The site to be covered on this archaeal TrmB N-terminal domain-containing transcription regulator poses a mixed chemical problem. Its helices present arginines and small polar groups, while the adjoining strands present tyrosines and a valine, and an 80-residue minibinder has to meet both surfaces at once. All structures and outcomes here are a prediction model's view of the interface, not laboratory measurements.

Target sequence: MDFLDLEDKEDLEIIFEVFDLNSLQREIFRELEENKLTVQEIADRVDRNRSTAQRALQEMIDKDILMREGKTDKTVYYIYTTLPVSELKEVTLEAIDSWHREVKNKLD

Starting binder: MELSLEEYIRRLRRLIDELERAVREQKETGDEEELFAAFREVEEFLYEFSQEDTEDNPEIQELFDRLNEFEKYVIALADQ

Predicted complex (target, then binder):
């Protein structure tokens, strides 16, 4: 039982399901929970090359679960961070509500 | 449209060669602006042109190894 079986799921697992994160992206998210990291640092931690990590990060940014920040006054390099979990919970709930409304409109 | 693998390697090598030159010039003249600009061009290329199936390509691994060393230098310089 996929997303409908919540009894054994932690909050983050529910968020990951709604954002449709794959296993690499879930690993990246967990590395970023307590750290702000560059692409190369992320690649090293998840044991993938830089291009693979960059692609996963871009998808996560496009999904609005991560953001990149310019480091230093002139944005010499970028670090990556998660949105706060409390905010992600709110987005998750809004997405579910929106999907529910769309299903009702379609089935009515 | 994605770049072919050969074109991706060619553009990435050119950008990393330019970054290497900018590192050498910064060490001689202290000119940080050209170095930081060259590094940003590499980052923007990698951000704009992601590639699949690069894990086993030795040319790409060589380029990423070079980039990693220059990146460490750039970050250390920027964080001073």

Each change is made in the binder, on the best version so far, called the working design.

Y47I replaces a tyrosine in the binder's helix 2 that lies against target Q58 and R68. According to the structural model, it greatly increases binding, and this becomes the working design. The isoleucine keeps the contact with target R68 and trades Q58 for Y78, suggesting that a compact, branched hydrocarbon fits better against the strands.

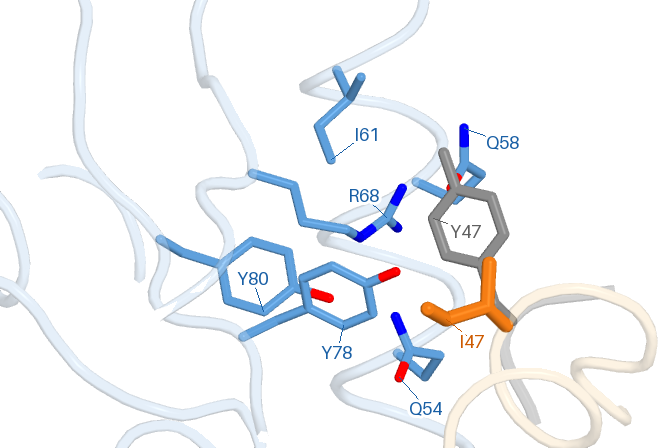
Y47I among target Q54, Q58, I61, R68, Y78 and Y80, with the old side chain gray, the new one orange and the target's residues blue. Dashes in these pictures mark polar contacts in a single prediction; only those that persist from model to model count as bonds in the text.

R40E reverses a charge in helix 2, where the arginine only grazes target K74 and T75. Predicted affinity is compromised, and the change is dropped. The glutamate brushes the same residues plus target V76, and these faint contacts do not explain the loss.

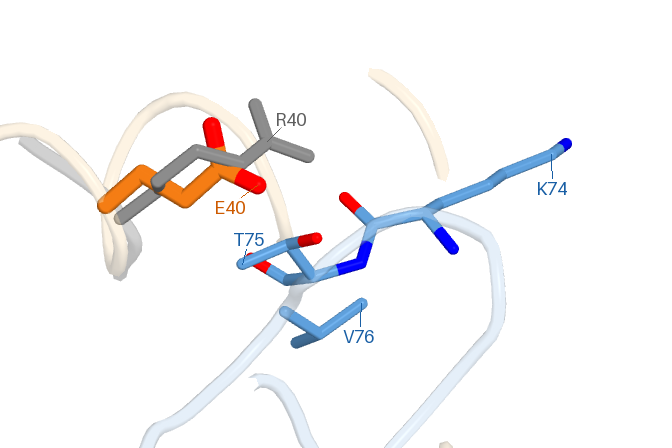
R40E beside target K74, T75 and V76.

E2M alters a loop residue near the N terminus that has no stable contact with the target. The binder is likely neither tighter nor looser, so E2 stays. Methionine finds no lasting partner either, which probably accounts for the indifference.

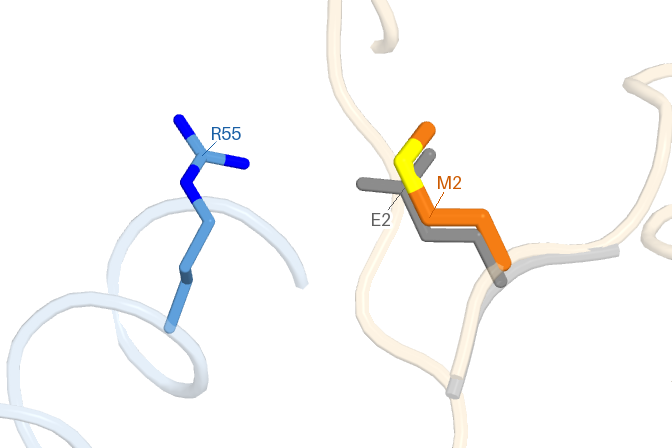
E2M shown with target R55.

F39W enlarges a helix 2 ring that rests on target Y77. In the model, binding decreases, and F39 is retained. The tryptophan instead lies on target V76 and hydrogen bonds to its backbone, while binder T54 loses its packing against target S51. The bigger ring may be unable to sit where phenylalanine does.

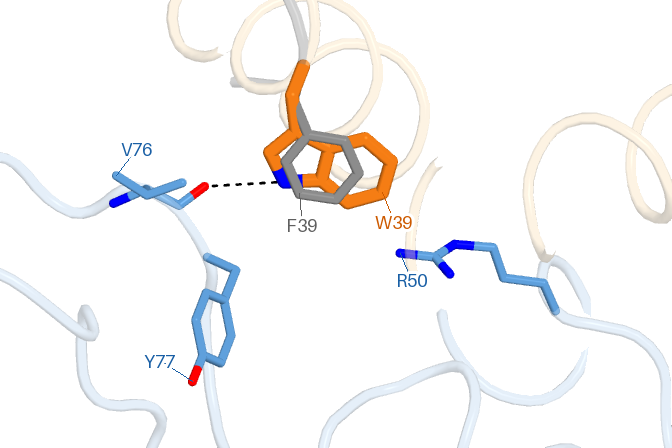
F39W with target R50, V76 and Y77.

E33D shortens a helix 2 acid that forms a salt bridge with target K74. Predicted affinity is essentially unaltered, and the change is not kept. Aspartate preserves the bridge, so either length seems to serve. A new hydrogen bond from binder R40 to the backbone of target K74, and a salt bridge from binder E55 to target R48, bring no evident benefit.

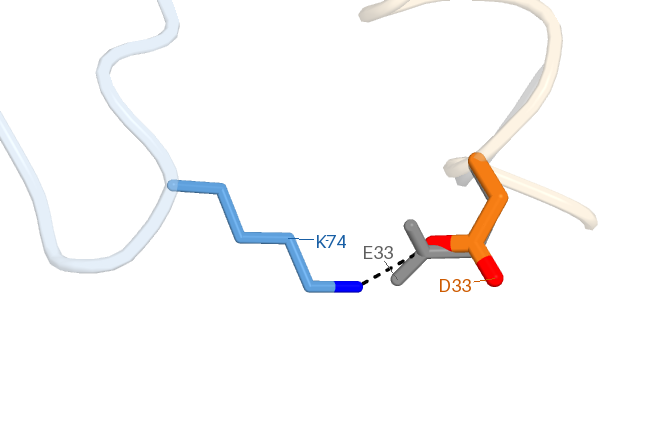
E33D next to target K74.

I47Q/Q51E changes both the isoleucine lying on target R68 and Y78 and a loop glutamine that makes a backbone hydrogen bond to target S51. The pair likely makes a far looser binder and is discarded. The model cannot place this design reliably. Losing hydrophobic packing at position 47 is a plausible cause, but the two effects cannot be separated.

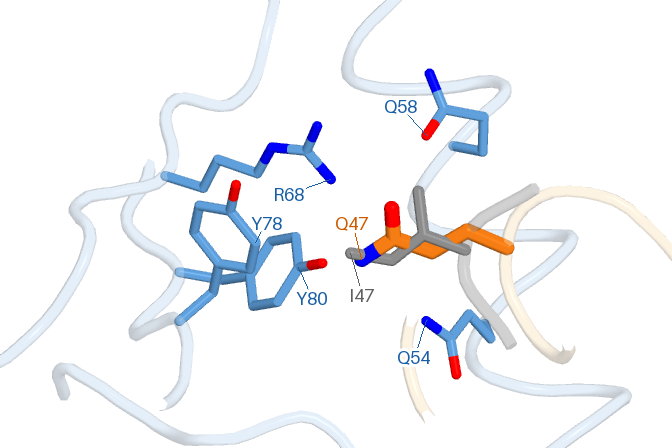
I47Q with target Q54, Q58, R68, Y78 and Y80.

E55I replaces a loop glutamate that leans on target N49 and hydrogen bonds to its backbone and to target T52. Modelled binding decreases, so E55 remains. Isoleucine only skims target N49, T52 and R55. Binder T54 also loses its hydrogen bonds to target N49, and binder E43 its salt bridge to target R50. New contacts from helix 2 to target K74, Y77 and Y78 apparently cannot replace this polar network.

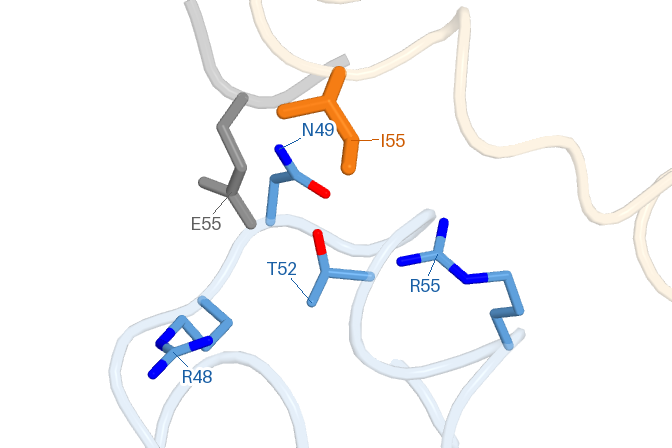
E55I among target R48, N49, T52 and R55.

F39P/N68D changes the helix 2 ring on target Y77 together with a helix 3 asparagine that sits against target Q40. Predicted affinity is severely compromised, and neither change is kept. No dependable bound arrangement emerges. Proline removes the aromatic ring and may distort the helix, although the added charge could also contribute.

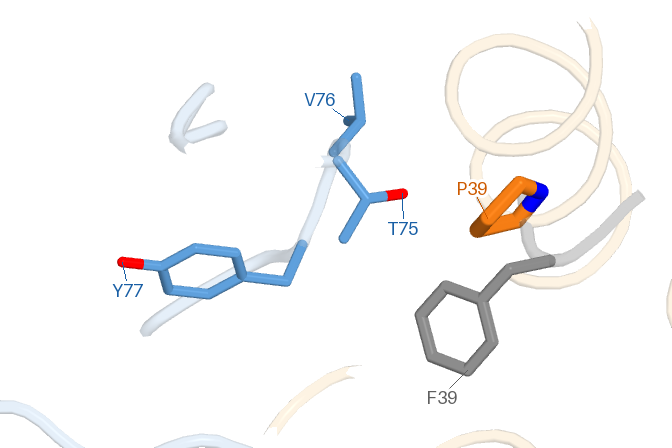
F39P with target T75, V76 and Y77.

I75L swaps a helix 3 isoleucine, in contact with target Y77, for its isomer. The binder is likely much looser, and I75 stays. Leucine still reaches target Y77, but binder A78 comes away from target V76. Different branching may shift how this end of the helix sits, though so small a contact change hardly explains so large a loss.

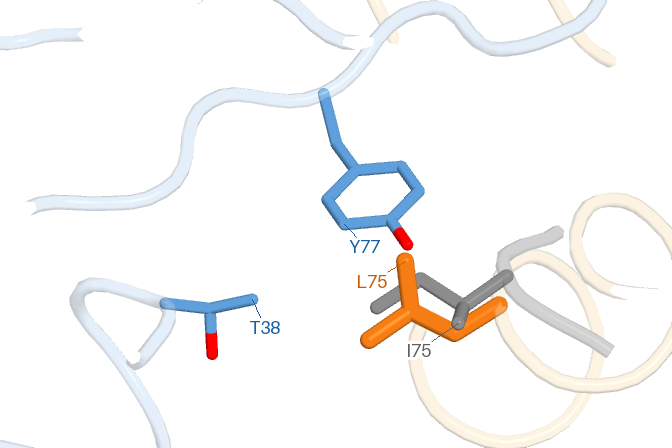
I75L beside target T38 and Y77.

I47A trims the helix 2 side chain on target R68 and Y78 to a methyl group. According to the model, binding falls sharply, and the working design stands. The variant has no well-defined position on the target. Alanine is probably too small for a space that isoleucine fills better than tyrosine does.

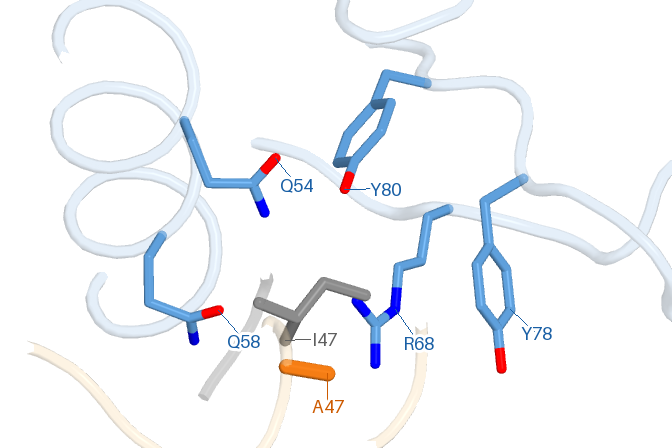
I47A with target Q54, Q58, R68, Y78 and Y80.

F36N/E52D replaces a helix 2 ring on target V76 and shortens a loop acid lying along target R55. Expected affinity is about the same, and the pair is not carried forward. Asparagine still meets target V76, and aspartate forms a salt bridge with target R55. Both positions may be tolerant, or a gain may offset a loss.

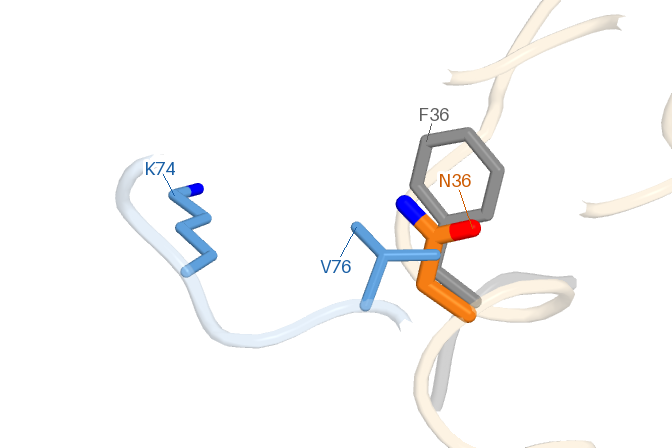
F36N near target K74 and V76.

L46T/F49E makes two helix 2 positions polar: the leucine rests on target R50, and the phenylalanine has no consistent target partner. The result is likely a tighter binder, and it becomes the working design. Threonine lightly touches target R50 and Q54, while the glutamate makes no stable contact. Binder I47 and S50 now meet target Q54, though binder T54 loses its packing on target S51. Helix 2 may settle closer, but neither change can be credited alone.

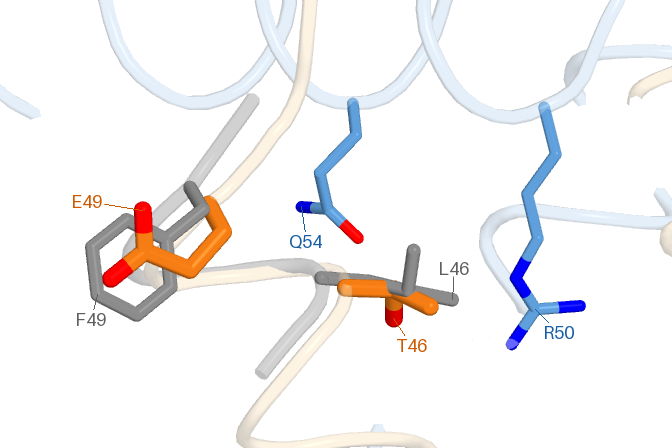
L46T/F49E with target R50 and Q54.

F64L shrinks a helix 3 residue that covers target N49, R50 and S51. The model leaves binding roughly unaffected, and the change is not adopted. Leucine keeps the first two contacts, and binder Q61 gains a hydrogen bond to target N49. Binder T54 loses its backbone bond to that residue, and binder E55 its packing on target R48. The aromatic ring itself appears dispensable.

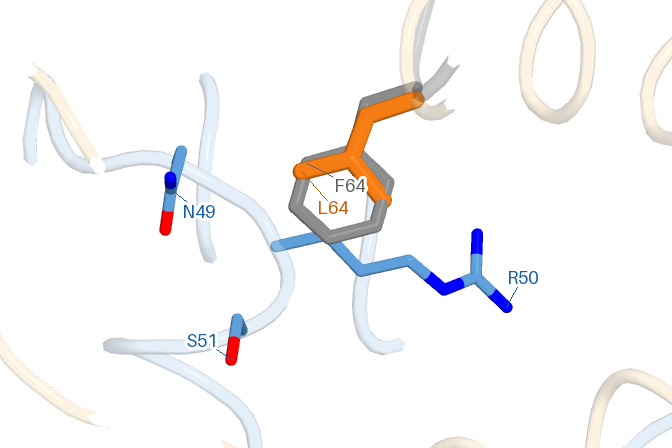
F64L facing target N49, R50 and S51.

F64D puts an acid in place of the same ring over target N49, R50 and S51. Predicted affinity is improved, and the change joins the working design. Aspartate sits against target R50 and S51, hydrogen bonding to both backbones and to the serine side chain. These residues begin a helix, whose free amide groups probably suit a carboxylate better than phenylalanine or leucine. Elsewhere, binder T46 bonds to target Q54 as binder I47 and S50 leave it, and target S51 regains contact with binder T54 but loses its bond to binder Q51. Binder E52 also comes near the like charge of target E59.

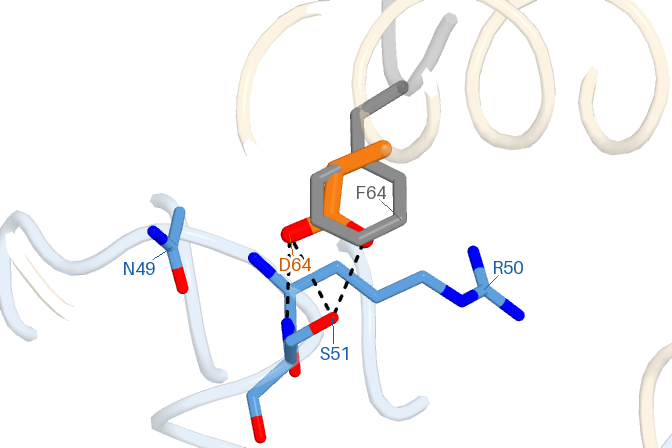
F64D facing target N49, R50 and S51.

E44L replaces a helix 2 glutamate that hydrogen bonds to target Y78. The binder is likely neither tighter nor looser, so E44 is kept. Leucine lies against the same tyrosine, apparently an even exchange of a polar contact for a nonpolar one.

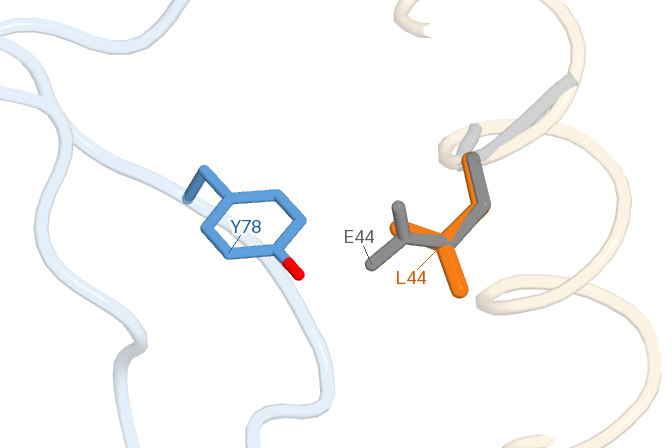
E44L beside target Y78.

D64P replaces the helix 3 aspartate bonded to target R50 and S51. According to the model, binding decreases greatly, and D64 remains. No reliable placement is found. Proline has no side-chain acceptor for those bonds and may also disrupt the helix, which could explain a penalty that leucine does not incur.

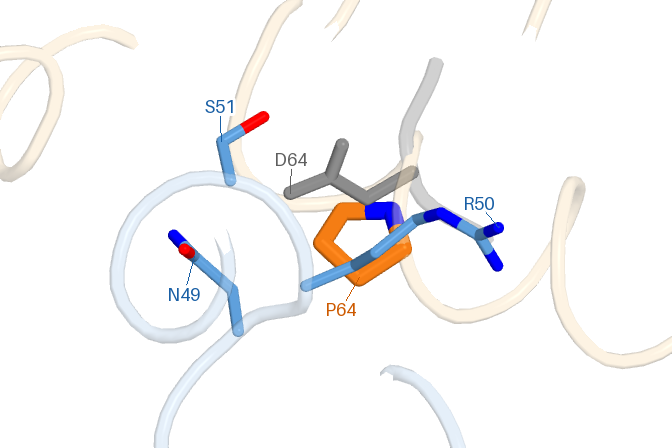
D64P laid onto the working design's pose, with target N49, R50 and S51.

The best design overall carries L46T/Y47I/F49E/F64D. It is predicted to bind far better than the starting binder, and its interface is modelled with confidence.

Final binder: MELSLEEYIRRLRRLIDELERAVREQKETGDEEELFAAFREVEEFTIEESQEDTEDNPEIQELDDRLNEFEKYVIALADQ

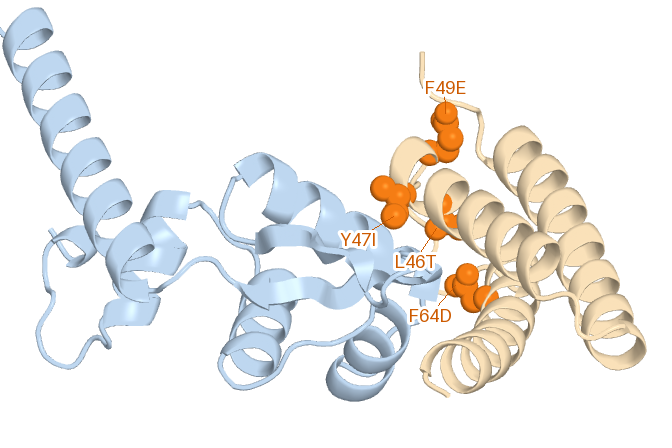
The whole final complex, with the target pale blue, the binder pale orange and the side chains that differ from the start as orange spheres.

Against the target's strands, the predictions favor hydrophobic side chains of particular shapes: binder I47 on target R68 and Y78, and binder F39 and I75 on target Y77. Around the start of the target helix bearing R50, they favor polar partners: an aspartate at binder position 64 for the backbone of target R50 and S51, and a hydrogen-bonding glutamate at position 55 for target T52. In the final model, binder E43 and E71 also pair with the charge of target R50. Binder T46 and E49 are favored as a pair, while positions 2, 33 and 44 tolerate the alternatives tried.

The predictions argue against tyrosine or alanine at binder position 47, tryptophan at 39, glutamate at 40, isoleucine at 55 and proline within the interface helices. Even a change as conservative as I75L is best avoided.